# A nanobody against archaeal ribonuclease P protein component 4

The nanobody covers a surface of archaeal ribonuclease P protein component 4 made of helices rich in lysine and arginine, strands bearing valine, isoleucine and tyrosine, and adjoining loops.

Target: MQRDSNRKIALERIELLFELAKKSENKLSDRYVYLARKISMRYNLKFPKSLKQRFCHHCYIYFKPERVTVRISTKNKAVEYTCSECDKVTRYGYQRKKNNT

Starting nanobody: EVQLVESGGGVVQPGGSLRLSCAASGFTVSDYNMEWVRQAPGKGPEWVSSILSSIGIALYADSVKGRFTISRDNSKNTLYLQMNSLRPEDTALYYCARGNEDFFAGLGGDYDYSSQGTLVTVSS

Modelled complex:
């Protein structure tokens, strides 16, 4: 139970860091992403999908609207995030798992 | 309990405007990707628009770009779709949906919850 408590606290800290990153200037926002990544590595935690999409997975800057271009690629069946700082693309697939009829 | 309740549908002439609302309860709208989906009579569902939870960027189907605007009001926990320059082919049942951990419920991913829908009729 101590292990579960520590991992729960670590996840809460990661979530708080992303809330702070949202409200901060770019330099500090990027620092918060760095700290969240250190916590995740220390406790062997995976980021929730919603938080994975909030930063670049190549150069680790925090995404604000001016730092990322988001587009839908029907060719790749994916939503593509292009980081303006490193120009690399991260793709998130939207392949159907459900009939939308 | 999660609920999505939409409103704002009706009958409008071509070129007119309508604003749809989707009031959410049981969750915070800004924590999820939120979407508008429409279904025309006799046709399958068509994704209209999404707003991304984390960065607030809006995405639109090509058929509605430049005419429709998705937005949210976090103080009212409500999603909106402003529809301008309406055309007869926009006639459909419009509903809002909350995305699950997979993206873009209307694009072919799963969504956890959807509203029942509000009818928009564009006719002369």
């Amino acid at each position: 139970m101590q292990r579960d408590s520590n991992r729960k606290i670590a996840l809460e800290r990661i979530e708080l860091l992303f809330e702070l990153a949202k409200k901060s200037e770019n330099k500090l926002s990027d620092r918060y992403v760095y700290l969240a990544r250190k916590i995740s590595m220390r406790y062997n935690l995976k980021f929730p999908k919603s938080l994975k999409q909030r930063f670049c997975h190549h150069c680790y800057i925090y995404f604000k609207p001016e730092r990322v271009t988001v587009r839908i690629s029907t060719k790749n069946k994916a939503v593509e995030y292009t980081c303006s700082e490193c120009d690399k693309v991260t793709r998130y697939g939207y392949q159907r798992k459900k009939n939308n009829t | 309990e999660v609920q999505l309740v939409e409103s704002g549908g009706g009958v409008v002439q071509p070129g007119g405007s309508l604003r749809l609302s989707c009031a959410a309860s049981g969750f915070t709208v800004s924590d999820y990707n939120m979407e508008w989906v429409r279904q025309a009579p006799g046709k399958g569902p068509e994704w209209v628009s999404s707003i991304l939870s984390s960065i607030g960027i809006a995405l639109y189907a090509d058929s509605v770009k430049g005419r429709f605007t998705i937005s949210r009001d976090n103080s009212k926990n409500t999603l909106y779709l402003q529809m301008n320059s309406l055309r007869p082919e926009d006639t459909a049942l419009y509903y809002c949906a909350r995305g699950n951990e997979d993206f873009f419920a209307g694009l072919g991913g799963d969504y956890d919850y959807s509203s029942q829908g509000t009818l928009v009729t564009v006719s002369s």

Nothing here is measured: the structures and all effects on binding are model predictions. Numbering runs sequentially along each chain, without an antibody scheme. All mutations are in the binder, and each mutant is built on and compared with the baseline, the best design so far.

## p.Ser54Asp

Ser54 rests against target Arg54. With aspartate here, predicted affinity is essentially unchanged, and the baseline stays. Asp54 forms salt bridges with target Lys22 and Arg54, but binder Asp102 and Phe103 lose their respective contacts with target Lys49 and Gln53, which may cancel the gain.

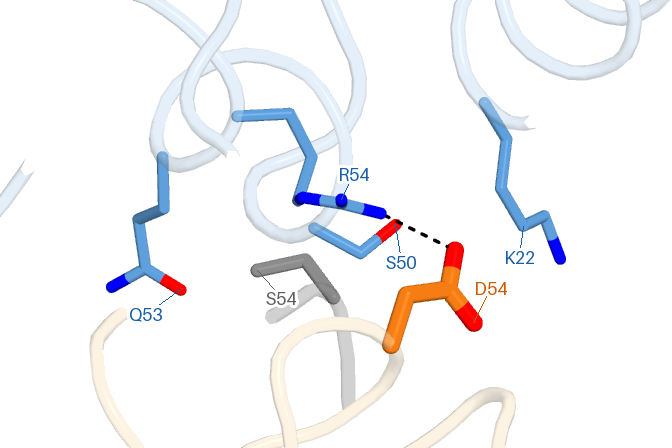
Mutation p.Ser54Asp near target Lys22 and Arg54, with the old side chain gray, the new one orange and target residues blue. The close-ups each come from a single predicted structure, whose polar contacts are dashed; the discussion ignores those that don't recur across predictions.

## p.Phe103Tyr + p.Gly108Tyr + p.Asp110Trp

Phe103 touches target Gln53, Gly108 makes backbone hydrogen bonds with target Arg96 and Lys97, and Asp110 lies against that lysine. The combination is predicted to diminish binding. No reliable pose emerges; added bulk may disturb the backbone pairing.

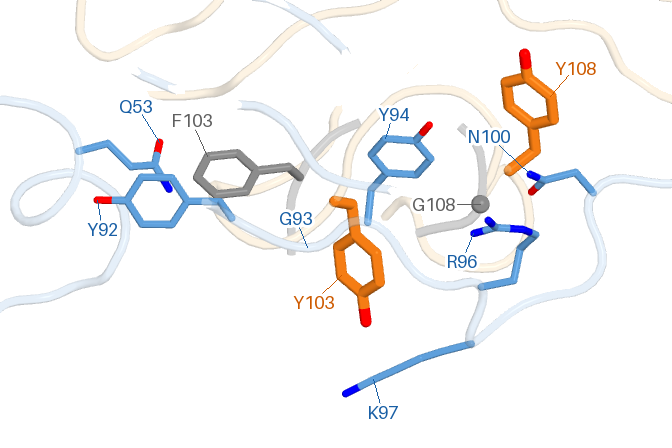
Mutations p.Gly108Tyr and p.Phe103Tyr near target Gln53, Arg96 and Lys97.

## p.Leu59Thr

Leu59 sits on target strand residues Val70 and Ile72. Predicted affinity decreases with threonine. Its contacts are uncertain, but a shorter, more polar side chain probably covers this hydrophobic patch less well.

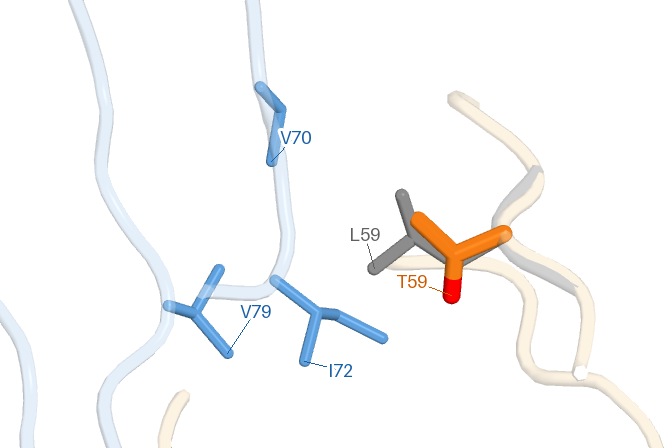
Mutation p.Leu59Thr beside target Val70 and Ile72.

## p.Ser54Asp + p.Phe104His + p.Asp110Leu

Ser54, Phe104 and Asp110 meet target Arg54, Val79 and Lys97, respectively. Replacing them lowers predicted affinity and leaves the pose unsettled. Since p.Ser54Asp alone is neutral, suspicion falls on the other mutations, perhaps the polar histidine facing a valine.

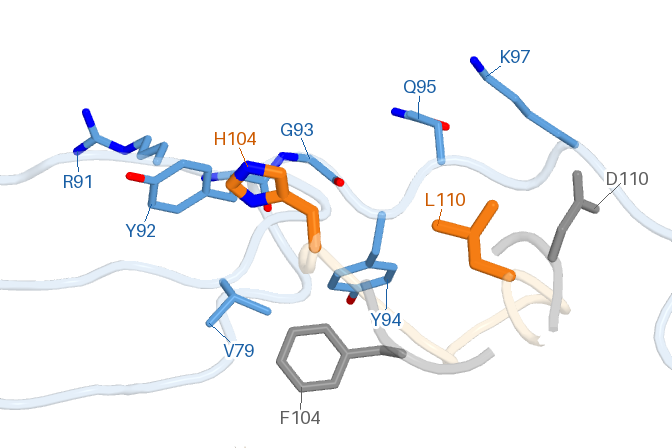
Mutations p.Phe104His and p.Asp110Leu with target Val79 and Lys97.

## p.Tyr111Gln

Tyr111 has no lasting contact with the target. Glutamine is predicted to leave binding about the same and is not kept. It finds no steady partner either, which may explain the tolerance, although binder Ser54 slips off target Arg54.

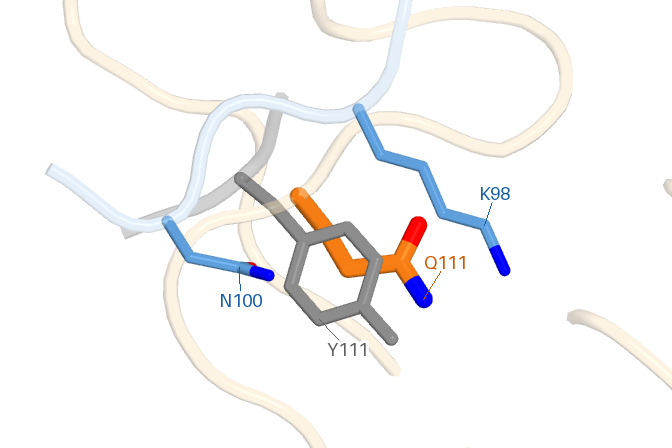
Mutation p.Tyr111Gln with target Lys98 and Asn100.

## p.Ile57Gln + p.Gly106Asn + p.Gly108Tyr

Ile57 nestles against target Pro65 and Val70, Gly106 has no steady partner, and Gly108 pairs with the target backbone at Arg96 and Lys97. This mutant is predicted to bind more weakly and cannot be placed reliably. Lost hydrophobic contact or lost glycine flexibility could be responsible.

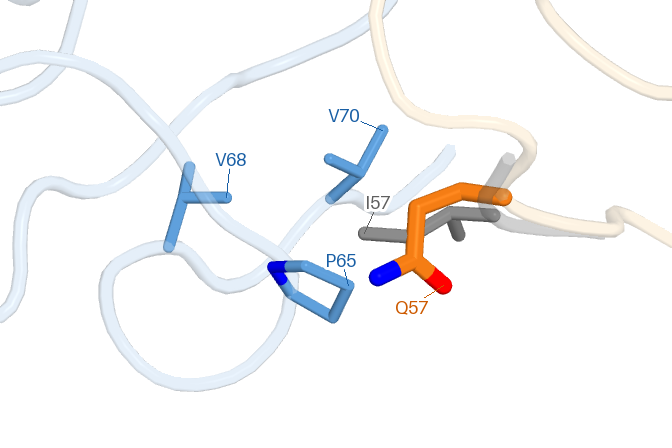
Mutation p.Ile57Gln near target Pro65, Val68 and Val70.

## p.Ile57Trp + p.Phe104Met + p.Leu107Trp

Ile57 covers target Pro65 and Val70, Phe104 target Val79, and Leu107 target Ile72 and Tyr94. Predicted affinity falls, and the new contacts are unresolved. The replacements are all hydrophobic, so shape may matter here as well as chemistry.

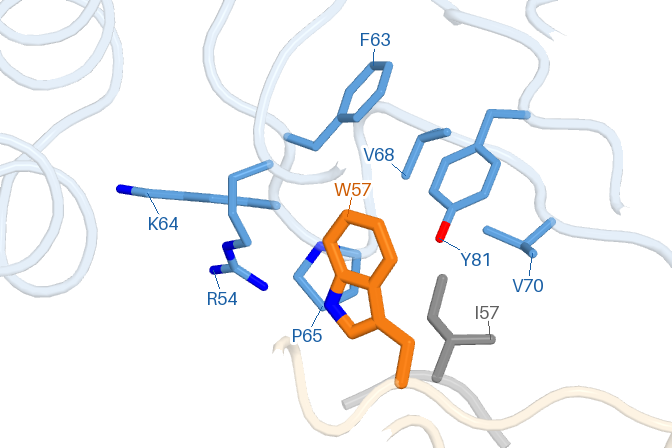
Mutation p.Ile57Trp among target Phe63, Pro65 and Val70.

## p.Gly109His

Gly109 makes no persistent target contact. Histidine makes little difference to predicted affinity, so the starting design remains the baseline. His109 only grazes target Gln95, while binder Asp102 loses its salt bridge to target Lys49.

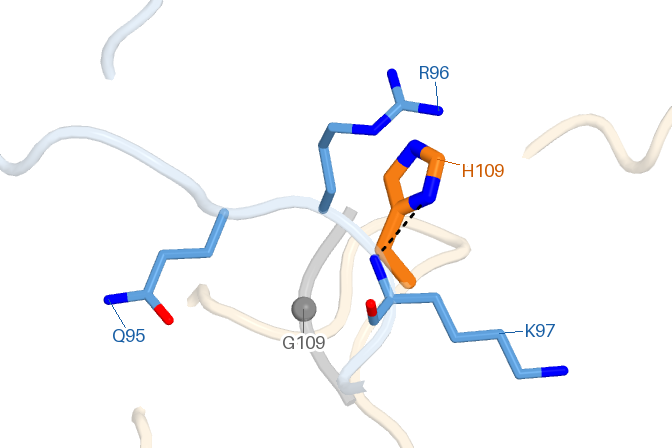
Mutation p.Gly109His beside target Gln95, Arg96 and Lys97.

## p.Ser54Glu

Ser54, in contact with target Arg54, now becomes glutamate. Predicted affinity holds level, and serine stays. Glu54 touches target Lys22 and Arg54 and forms a salt bridge with the lysine. As with aspartate, charge pairing brings no clear benefit, possibly because it barely repays the cost of shedding water.

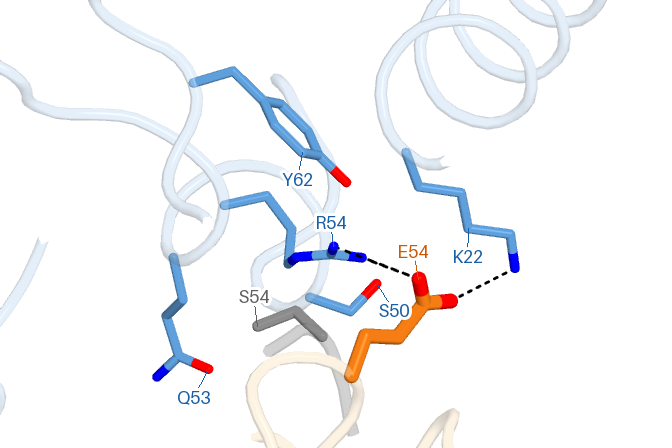
Mutation p.Ser54Glu near target Lys22 and Arg54.

## p.Glu101Tyr

Glu101 only brushes target Lys49. Tyrosine is predicted to boost binding, and this mutant becomes the baseline. Tyr101 lies against target helix residues Lys49 and Ser50. Its ring probably gives the lysine's hydrocarbon stem a broad surface that glutamate cannot offer, despite glutamate's complementary charge.

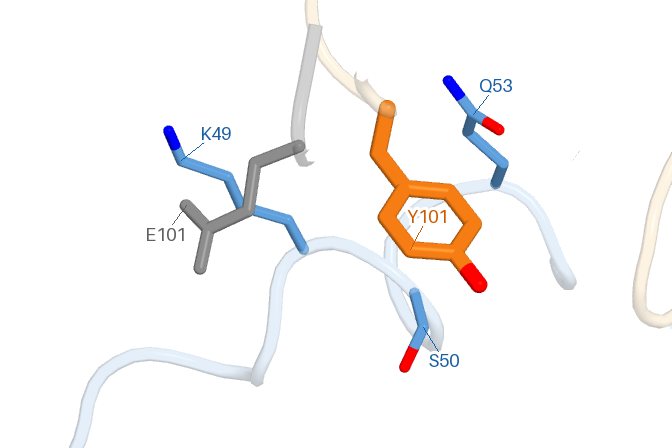
Mutation p.Glu101Tyr with target Lys49, Ser50 and Gln53.

## p.Ile57Phe + p.Phe103Tyr + p.Asp110Tyr

In the new baseline, Ile57 touches target Val70, Phe103 lies along target Tyr94, Gln95 and Arg96, and Asp110 forms a salt bridge with that arginine. Predicted affinity decreases sharply, with no dependable pose. Tyrosine cannot keep the salt bridge, but crowding at the other sites could matter as much.

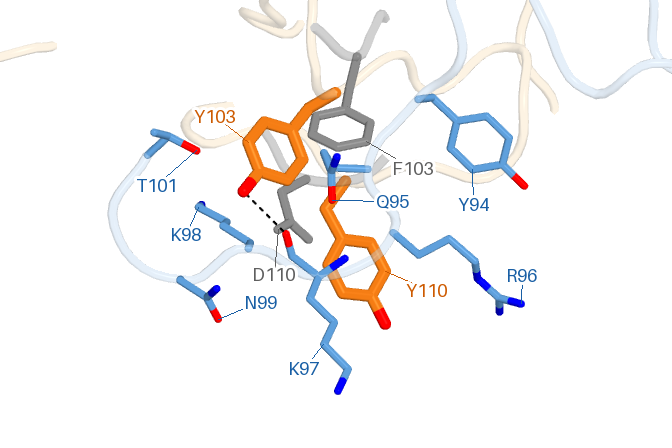
Mutations p.Phe103Tyr and p.Asp110Tyr near target Tyr94, Gln95 and Arg96.

## p.Leu107Arg

Leu107 leans on target Ile72 and Tyr94. Arginine is predicted to diminish binding greatly. Its placement is uncertain, but a long, charged side chain probably suits these hydrophobic partners poorly, and nearby basic target residues may repel it.

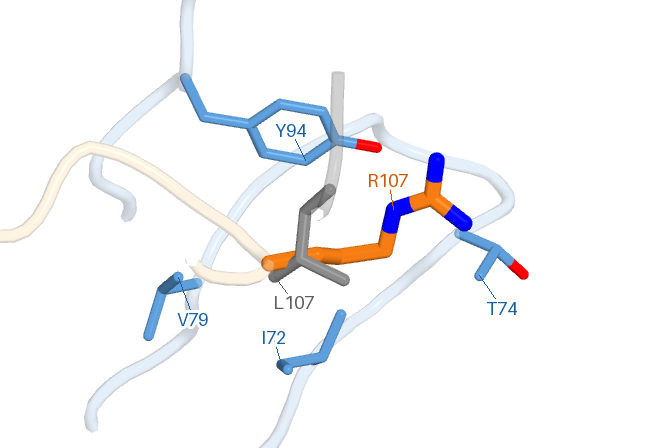
Mutation p.Leu107Arg beside target Ile72 and Tyr94.

## p.Phe104Gln

Phe104 contacts target Val79 and Tyr94 in this baseline. Glutamine brings a large drop in predicted affinity. No trustworthy pose is available, though a polar amide seems a poor substitute for a ring on this nonpolar surface.

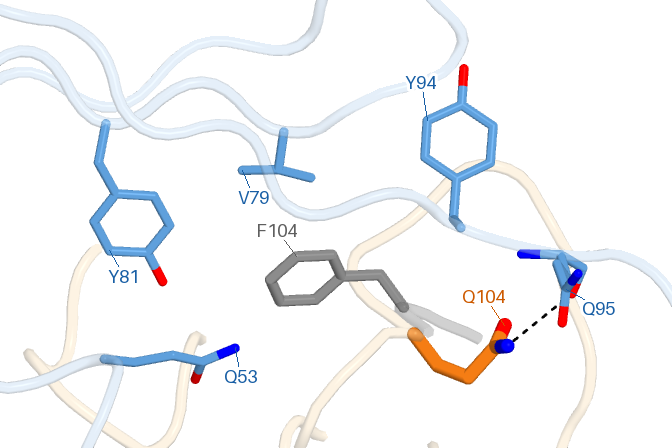
Mutation p.Phe104Gln among target Val79, Tyr81 and Tyr94.

## p.Ser54Lys + p.Asp102Ile + p.Leu107Gln

Ser54 touches target Arg54, Asp102 forms a salt bridge with target Lys49, and Leu107 covers target Ile72 and Tyr94. Binding is predicted to be much weaker, and the pose is undetermined. Charge repulsion at 54, the missing salt bridge and polarity at 107 are all plausible causes.

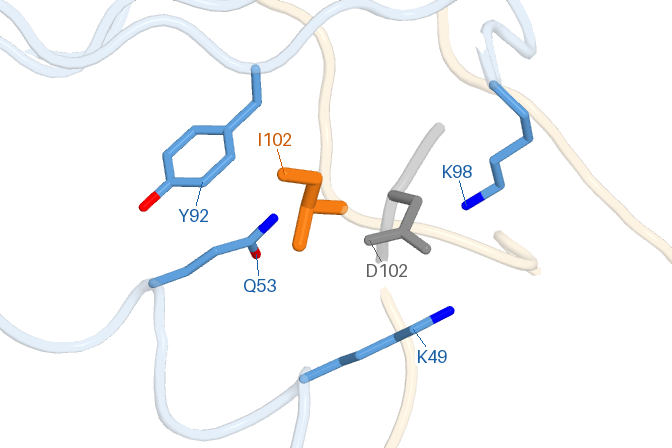
Mutation p.Asp102Ile near target Lys49, Gln53 and Tyr92.

## p.Asp102His

Asp102, the salt-bridge partner of target Lys49, now changes alone. Predicted affinity scarcely moves, and the baseline stands. The pose shifts: His102 makes hydrogen bonds to target Gln53 and Tyr81, touches target Val79, Tyr81 and Tyr92, and pairs backbones with target Gln95. Binder Tyr101 trades target Ser50 for Tyr92 and Gln95, and binder Asp110 also bonds to the Gln95 backbone. The new arrangement appears to be an even exchange for the old.

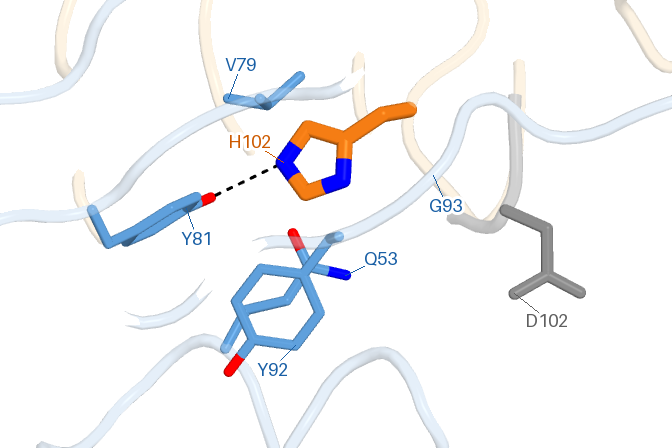
Mutation p.Asp102His with target Gln53, Tyr81 and Tyr92.

## p.Tyr101His + p.Leu107Trp + p.Gly108Ile

Tyr101 rests on target Lys49 and Ser50, Leu107 meets target Ile72 and Tyr94, and Gly108 skims that tyrosine. Predicted affinity falls steeply. Without a credible pose the cause is unclear, but a smaller ring at 101 or crowding at 107 and 108 may contribute.

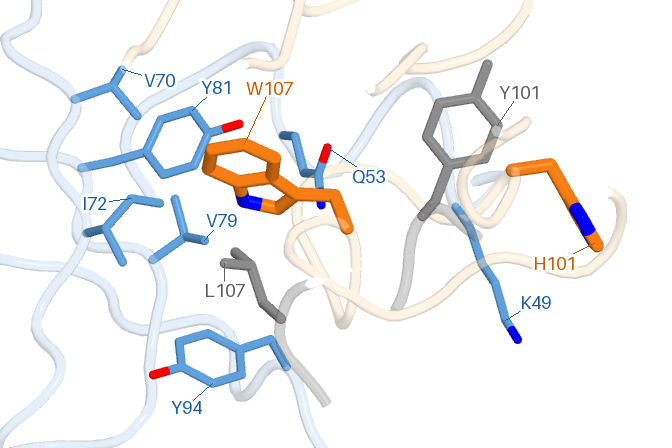
Mutations p.Leu107Trp and p.Tyr101His near target Lys49, Ile72 and Tyr94.

## p.Ser53Ala + p.Ser54Tyr + p.Asp110Glu

Ser53 has no stable target contact, Ser54 touches target Arg54, and Asp110 forms a salt bridge with target Arg96. Together the mutations are predicted to boost binding greatly, and all three enter the baseline.

Ala53 still has no steady partner. Tyr54 lies against target Lys22 and Arg54, and Glu110 rests on target Lys97 in place of the earlier salt bridge. Binder Ile55 gains target Lys64 and loses target Tyr81. An aromatic ring against long cationic side chains is a plausible source of the gain, but no mutation here is tested alone.

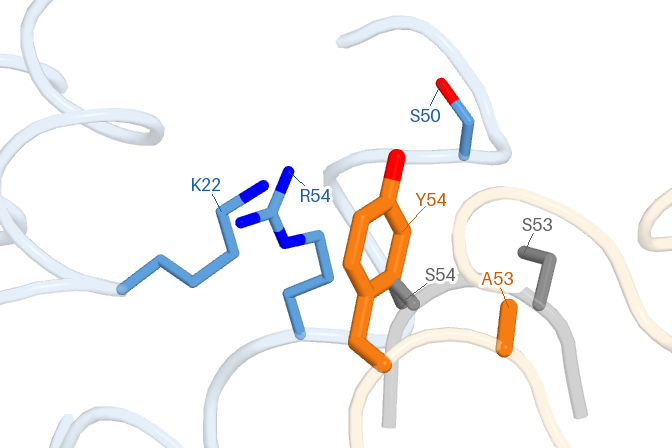
Mutations p.Ser54Tyr and p.Ser53Ala beside target Lys22, Ser50 and Arg54.

## p.Tyr54Asp

Tyr54 spans target Lys22 and Arg54. Predicted affinity decreases with aspartate, so tyrosine stays. Asp54 forms salt bridges with both residues, while binder Leu59 gains target Arg71 and binder Ile55 loses target Phe63. This comparison isolates position 54 and suggests that the ring's packing is worth more than charge pairing, consistent with the earlier acidic mutants doing no better than serine.

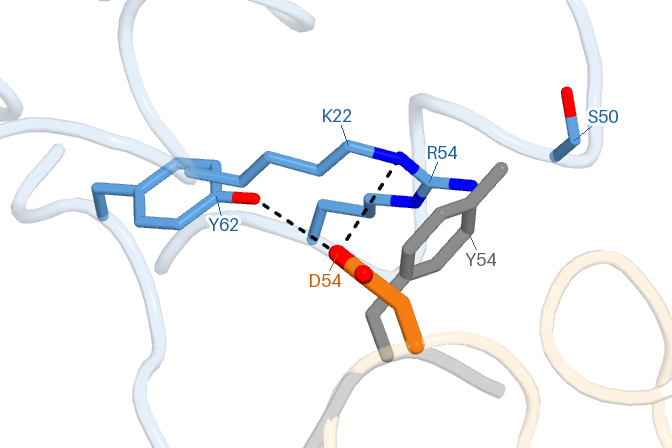
Mutation p.Tyr54Asp near target Lys22 and Arg54.

## p.Leu59Tyr + p.Phe104Tyr + p.Leu107Ile

Leu59 covers target Val70 and Ile72, while Leu107 rests on target Tyr94, which Phe104 now only brushes. The set is predicted to diminish binding substantially and is not kept. The pose is unresolved; added hydroxyls, extra bulk or altered branching may spoil the hydrophobic fit.

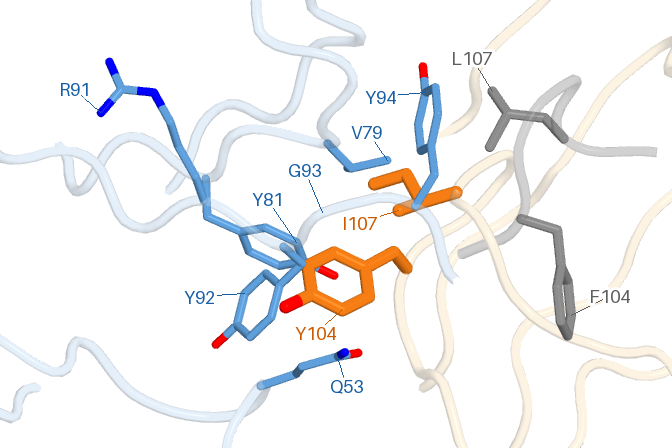
Mutations p.Phe104Tyr and p.Leu107Ile with target Val79, Tyr92 and Tyr94.

## The final design

The best design carries p.Ser53Ala + p.Ser54Tyr + p.Glu101Tyr + p.Asp110Glu. Its predicted affinity is far above that of the start, and its interface is modelled with moderate confidence.

Final nanobody: EVQLVESGGGVVQPGGSLRLSCAASGFTVSDYNMEWVRQAPGKGPEWVSSILAYIGIALYADSVKGRFTISRDNSKNTLYLQMNSLRPEDTALYYCARGNYDFFAGLGGEYDYSSQGTLVTVSS

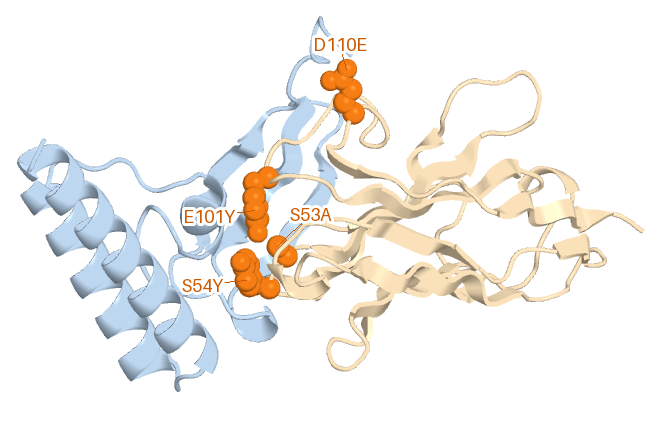
The whole final complex, with the target pale blue, the binder pale orange and side chains that differ from the start as orange spheres.

## What this target wants from a binder

At the basic helices, the predictions favor aromatic side chains over acidic ones at binder positions 54 and 101. Tyr54 covers target Lys22 and Arg54, and Tyr101 covers target Lys49 and Ser50, with a backbone hydrogen bond to target Gln53. Binder Asp102 pairs with target Lys49, though histidine serves about equally well.

Across the strands and loops, they favor well-fitted hydrophobic residues. Binder Trp47, Leu52, Ile57 and Leu59 share target Val68, Val70 and Ile72, while binder Ile55 meets target Phe63, Lys64 and Pro65. Binder Phe103 reaches target Gln53, Val79 and Tyr92, and binder Leu107 and Glu110 rest on target Tyr94 and Lys97, respectively.

The clearest changes to avoid are polar or charged replacements for binder Leu59, Phe104 and Leu107, although Phe104 makes little contact in the final model. Extra bulk at binder positions 57, 107 and 108 and loss of the acid at 110 also look unfavorable, but that evidence comes only from combined mutations.